# Mutating a nanobody against a ribbon-helix-helix protein

The target is a ribbon-helix-helix domain-containing protein from Pseudomonadota.

Target sequence: MMRPADKPATMRKHSVSIRGHRTSITLENAFMAALRQMADERGLAVAALIAEIDSAQETPGNLSSAIRVAVLDWALASANDRKSSNG

Starting nanobody: EVQLVESGGGLVQPGGSLTLSCAASGSIFGIHVMAWYRQAPGKKRELVAGILSSGAAVYMDSVKGRFTISRDNAKNSVYLQMNSLRAEDTAVYYCTAKARSSPTGEWTRYWGQGTLVTVSS

Backbone model:
Amino acid sequence: MMRPADKPATMRKHSVSIRGHRTSITLENAFMAALRQMADERGLAVAALIAEIDSAQETPGNLSSAIRVAVLDWALASANDRKSSNG
Amino acid sequence: EVQLVESGGGLVQPGGSLTLSCAASGSIFGIHVMAWYRQAPGKKRELVAGILSSGAAVYMDSVKGRFTISRDNAKNSVYLQMNSLRAEDTAVYYCTAKARSSPTGEWTRYWGQGTLVTVSS
């Protein structure tokens, strides 16, 4: 079975150092790319952003899932949420 | 402006399936991320699933393996296939998307009106 290494939905294992501890995360290529962009916008190294996401978790133990949610929330965030004129 | 319209909600028995659809219309210059949220009575609106323009998806833990999000970029639409439905899936389901309504407009988050899903024996 060939690995589809470059597809955006392909999950890949990444080793990162967080607070002096090596840990492994598994993320789709598209989420990893978005995480890098998110880190750049905030002036953080990717490992530092991951550490922030890790420390903010209410349910420890699934860092990859927390990263995906954080990336999605960042991508959906807007300075100007559309207000309904009906409100 | 961009309008999101959900459809496909209804009454279904536990273990059943539904497909929710959400179509974006209006002045659409671009759409980035799309997602489904849900709100059960007396609860906060919560993320169900989201999908990037690339097709990469995220799911809340309670729906993984049962729900599948997909999108059709040519139709500016997002879908939620819901299988093995449970009573706790009962909620109003909302479509949301980050979109621009003009070449000079800001990326803005839009919400649909919601579609009710009731899972009852």

The site is largely helical, with the target's hydrophobic F31, L72 and L76 flanked by charged residues such as R68. Structures and outcomes here all come from computer predictions, not experiments. Residues are numbered sequentially along each chain, without an antibody scheme. Each variant mutates the baseline, the best nanobody so far.

## Variant 1

Problem: In CDR3, E106 grazes target N80 and R109 rests against target L76. What do E106Q and R109I do together?

Solution: Predicted affinity is lower. No reliable binding pose emerges, and the two mutations' effects cannot be separated.

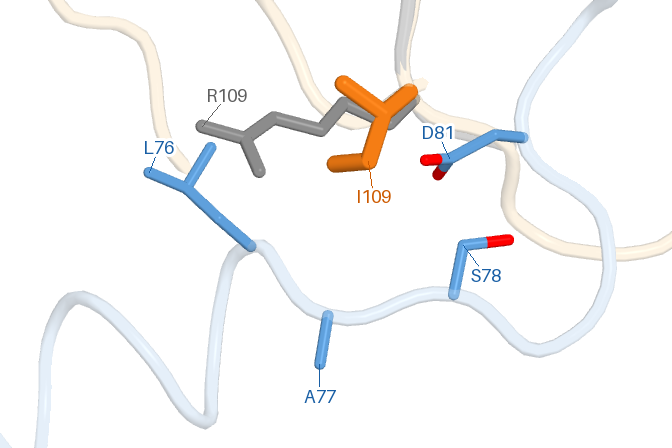
R109I is overlaid on the baseline pose near target L76, with the old side chain gray, the new orange and target residues blue. These views use one predicted model apiece and draw its polar contacts as dashes; some don't hold up in repeat predictions, and the text doesn't count them.

## Variant 2

Problem: K98 in CDR3 touches target L76 and hydrogen-bonds to the backbone of target A75. How does K98Y fare?

Solution: It comes out behind in the prediction, with no dependable pose. A rigid ring may not fit where lysine bends.

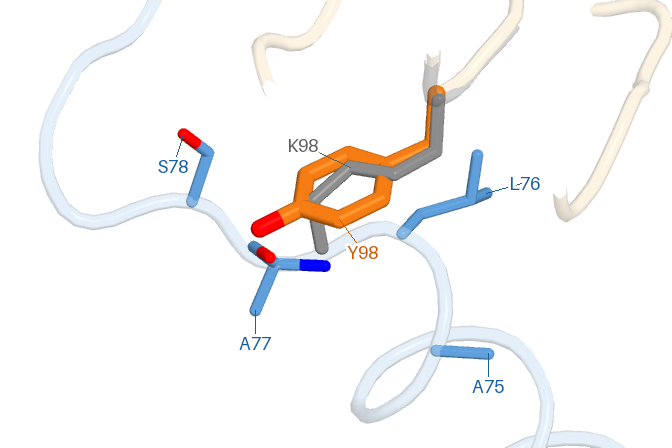
K98Y is overlaid on the baseline pose beside target A75 and L76.

## Variant 3

Problem: K98M removes the charged group that bonds to target A75. What follows?

Solution: Predicted affinity is about unchanged, and the baseline keeps K98. Methionine lies against target L76 and A77, suggesting that flexible, nonpolar contact can substitute for the hydrogen bond.

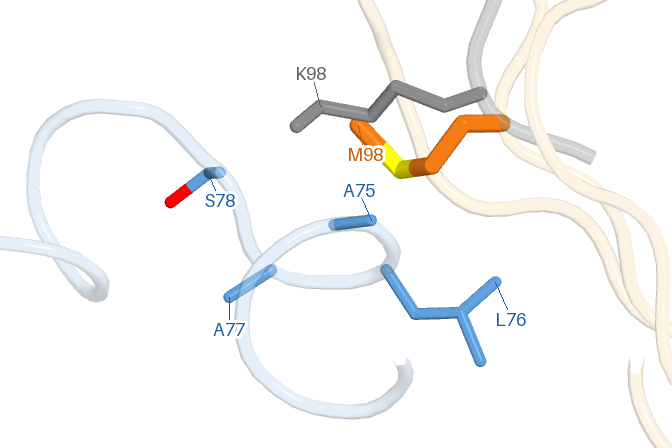
K98M is shown with target A75, L76 and A77.

## Variant 4

Problem: A57V enlarges a CDR2 residue skimming target E28, F31 and R68, while K98F replaces the lysine at target A75 and L76. How does the pair compare?

Solution: It is a poorer predicted binder, without a credible pose. The ring may be responsible, as with tyrosine, though A57V could contribute.

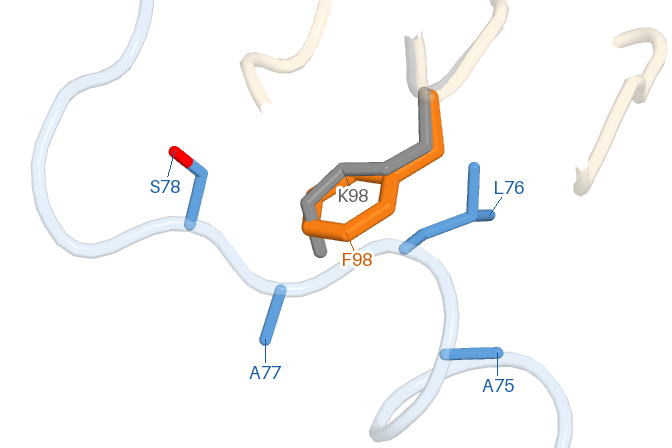
K98F is overlaid on the baseline pose near target A75 and L76.

## Variant 5

Problem: V58 in CDR2 contacts target F31, R68 and L72. What happens when V58I accompanies K98E, a charge reversal beside target A75?

Solution: Predicted affinity is lower, and placement is uncertain. Glutamate cannot donate lysine's hydrogen bond, but neither can the tolerated methionine, so the negative charge or V58I may matter more.

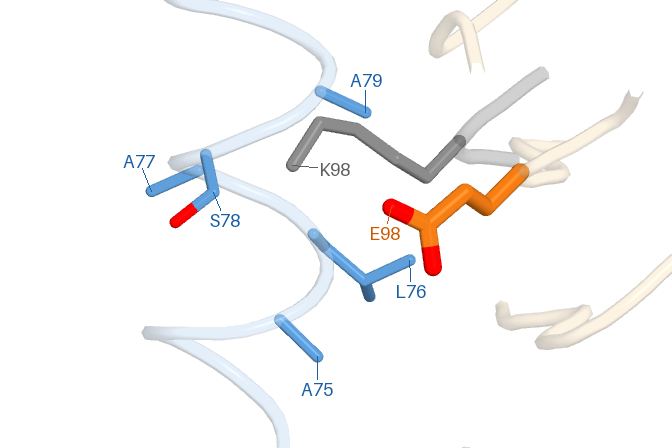
K98E appears alongside target residues A75 to A79.

## Variant 6

Problem: I51 in CDR2 lightly touches target L72, as E106 does target N80. What comes of I51Q with E106M?

Solution: A weaker binder is expected, and no convincing pose is found. Such marginal contacts do not explain the result.

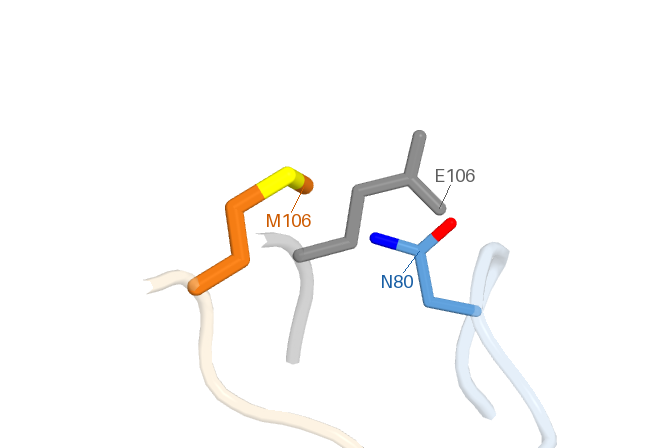
E106M is shown with target N80.

## Variant 7

Problem: V58K replaces the valine against target F31, R68 and L72, and E106S shortens the residue near target N80. Where does this variant land?

Solution: It falls behind in the prediction and has no settled pose. Lysine may suit neither the hydrophobic patch nor the positive R68, although its effect is not isolated.

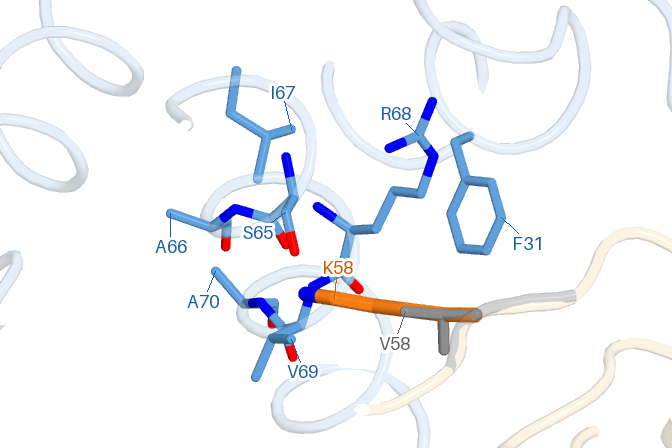
V58K is overlaid on the baseline pose near target F31, R68 and V69.

## Variant 8

Problem: K98L puts leucine where lysine meets target A75 and L76. What is the effect?

Solution: Predicted affinity is lower, with no trustworthy pose. Since methionine is tolerated, leucine's branching or shorter reach is a likelier cause than lost charge.

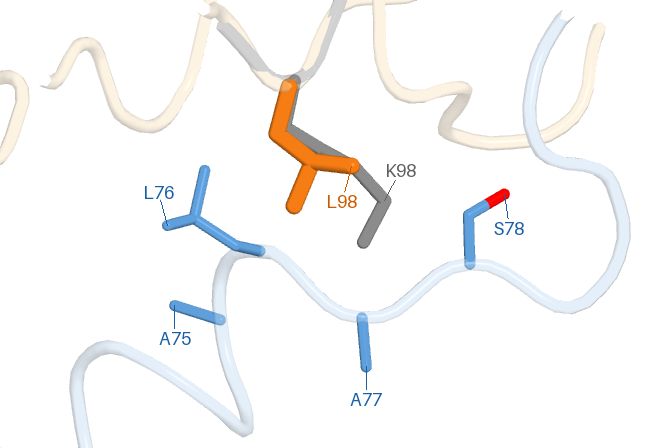
K98L is overlaid on the baseline pose beside target A75 and L76.

## Variant 9

Problem: A35 in CDR1 only just reaches target L76. How does A35V compare?

Solution: It is expected to be a weaker binder and cannot be placed confidently. There may be too little room for two extra methyl groups.

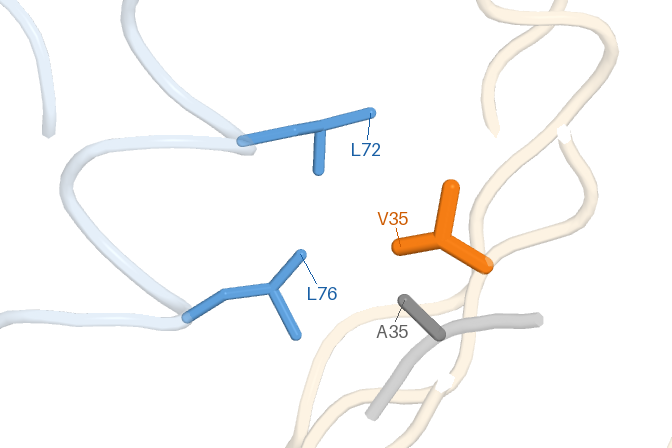
A35V is shown with target L72 and L76.

## Variant 10

Problem: V33 in CDR1 sits against target L72, A75 and L76. What does V33A do?

Solution: Predicted affinity is higher, and V33A enters the baseline. Alanine still touches target A75 and L76, while the nanobody loses Y37's contact with L76 and K98's hydrogen bond. A smaller side chain may let the helix settle more comfortably, though the contacts alone do not explain the gain.

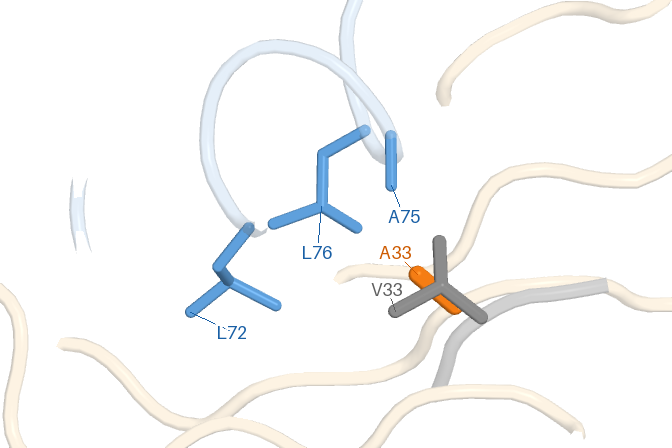
V33A is shown with target L72, A75 and L76.

## Variant 11

Problem: V58 now contacts target R68, V69 and L72, and T108 in CDR3 brushes target S78. How do V58L and T108Y fare?

Solution: The pair comes out ahead in the prediction, and both are kept. L58 meets target F31, R68 and L72, while Y108 only grazes target N80. Leucine's reach to the aromatic ring is a plausible reason, but neither mutation is tested alone.

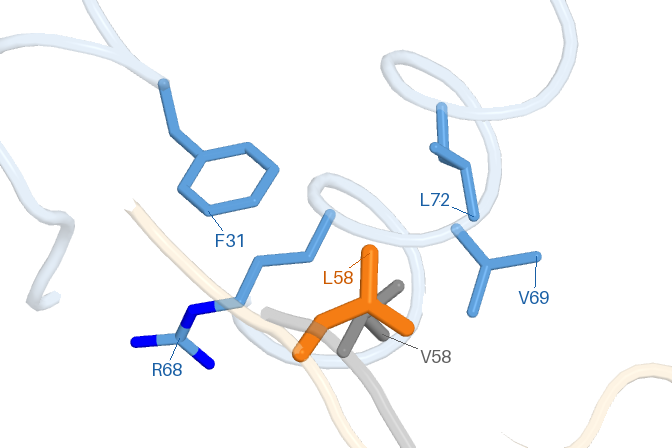
V58L appears among target F31, R68, V69 and L72.

## Variant 12

Problem: In this baseline, K98 touches target L76 and again bonds to the backbone of target A75. What does K98Y do here?

Solution: Predicted affinity is far lower, with no reliable pose. The repeated setback suggests that the ring fits poorly in either background.

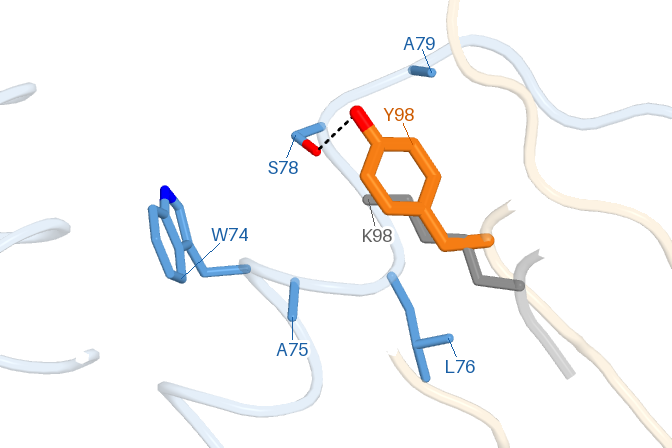
K98Y is shown with target W74, A75 and L76.

## Variant 13

Problem: L52 in CDR2 leans on target A30 and F31. What follows from L52N?

Solution: This is a much poorer predicted binder, and its pose is unresolved. Asparagine is similar in size but polar, so it probably covers this nonpolar surface badly.

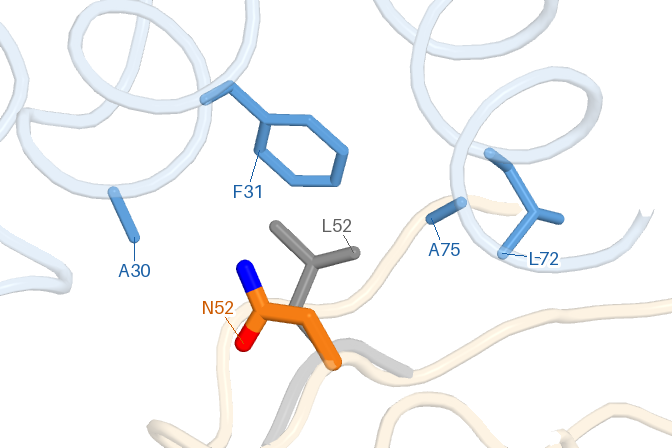
L52N is overlaid on the baseline pose near target A30 and F31.

## Variant 14

Problem: L58 lies against target F31, R68 and L72. How does the isomer swap L58I compare?

Solution: It comes out far behind in the prediction. Isoleucine keeps those partners and adds target V69, which nanobody M60 now touches too, so the contacts do not explain the drop. Branching next to the backbone may strain the fit.

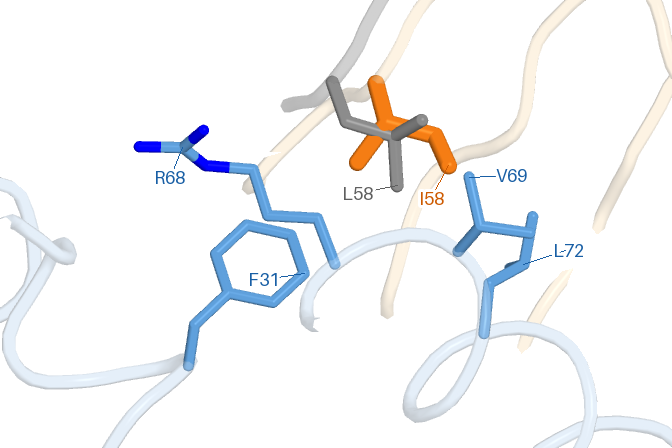
L58I is shown with target F31, R68, V69 and L72.

## Variant 15

Problem: H32 in CDR1 skims target A75, while K98 bonds to that residue's backbone and touches target L76. What do H32N and K98R do?

Solution: They give a better predicted binder, which becomes the baseline. N32 remains peripheral. R98 keeps the L76 contact and hydrogen-bonds to the backbone of target A77, despite approaching the like-charged target R82. Nanobody E106 now rests on target A79, and nanobody W107 forms a backbone-to-backbone hydrogen bond with it. Arginine's reach may help seat CDR3, but H32N could share the credit.

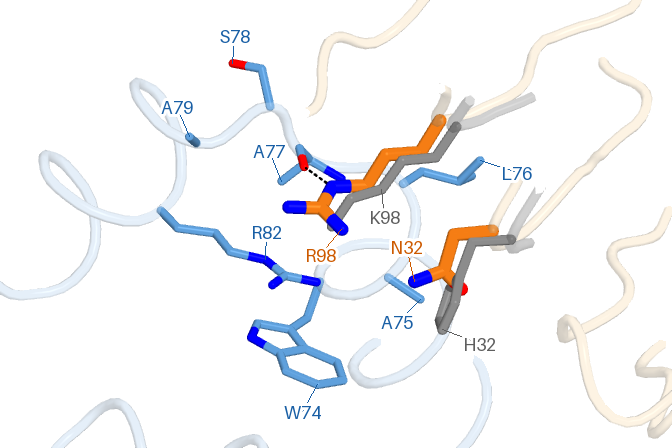
K98R and H32N are shown with target A75, L76, A77, A79 and R82.

## Variant 16

Problem: S54 in CDR2 makes glancing contact with target P8 and A30. What is the effect of S54V?

Solution: Predicted affinity is lower. Valine presses on target P8, nanobody W107 gains a backbone hydrogen bond with target S78, and Y108 meets target N80. However, L52 leaves target V71, E106 leaves target A79, and R98 moves away from target R82. The added bulk may shift the interface unfavorably overall.

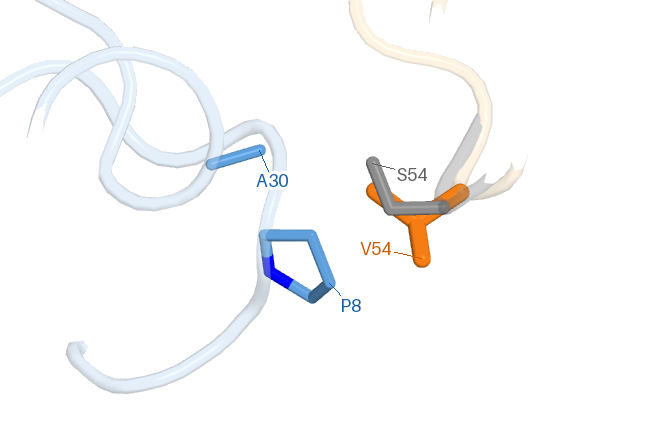
S54V is shown with target P8 and A30.

## Variant 17

Problem: S54E changes the serine near target P8 and A30, and L58Y replaces the leucine on target F31, R68 and L72. How does the pair fare?

Solution: It is expected to be a weaker binder. E54 contacts target P8 and A30, while Y58 trades target F31 for V69. New hydrogen bonds link nanobody Y37 to target D73 and nanobody R109 to target S78, but L52 loses target V71. The lost hydrophobic contacts may outweigh these gains, with either mutation responsible.

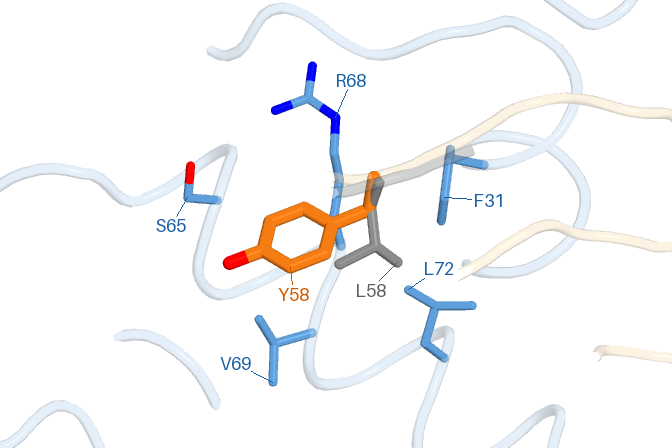
L58Y appears with target F31, R68, V69 and L72.

## Variant 18

Problem: In CDR2, G50 scarcely contacts target L72, and A57 brushes target E28 and F31. What comes of G50W with A57L?

Solution: Predicted affinity is far lower, and no credible pose remains. Both mutations add bulk, so crowding at either position is a likely cause.

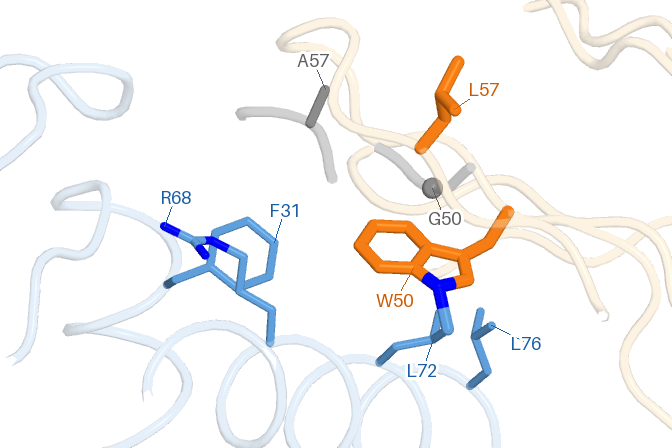
G50W and A57L are shown with target F31, R68, L72 and L76.

## What the target wants

The best design is variant 15, carrying H32N, V33A, V58L, K98R and T108Y. Its predicted affinity is far higher than the starting nanobody's, and its interface is modelled with moderate confidence.

Final nanobody: EVQLVESGGGLVQPGGSLTLSCAASGSIFGINAMAWYRQAPGKKRELVAGILSSGAALYMDSVKGRFTISRDNAKNSVYLQMNSLRAEDTAVYYCTARARSSPTGEWYRYWGQGTLVTVSS

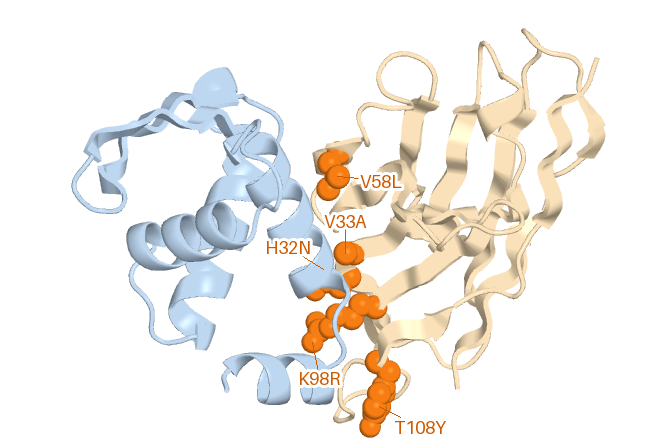
The final complex shows the target in pale blue, the nanobody in pale orange and side chains that differ from the start as orange spheres.

The predictions favor hydrophobic cover for target F31 and L72, supplied by nanobody L52, A56, L58 and framework L47. Leucine suits position 58 much better than isoleucine. Around target L76, they favor a small alanine at nanobody position 33, alongside T96, R109 and a long, flexible residue at 98. Lysine and methionine perform alike there, while arginine, paired with N32, comes out ahead and coincides with CDR3 contacts at target A79.

The predictions argue against tyrosine or leucine at nanobody position 98, polar asparagine at 52, and valine at 35 or 54. Less certainly, because these mutations come in pairs, they also disfavor bulk at 50 and 57, lysine or tyrosine at 58, and negative charge at 98.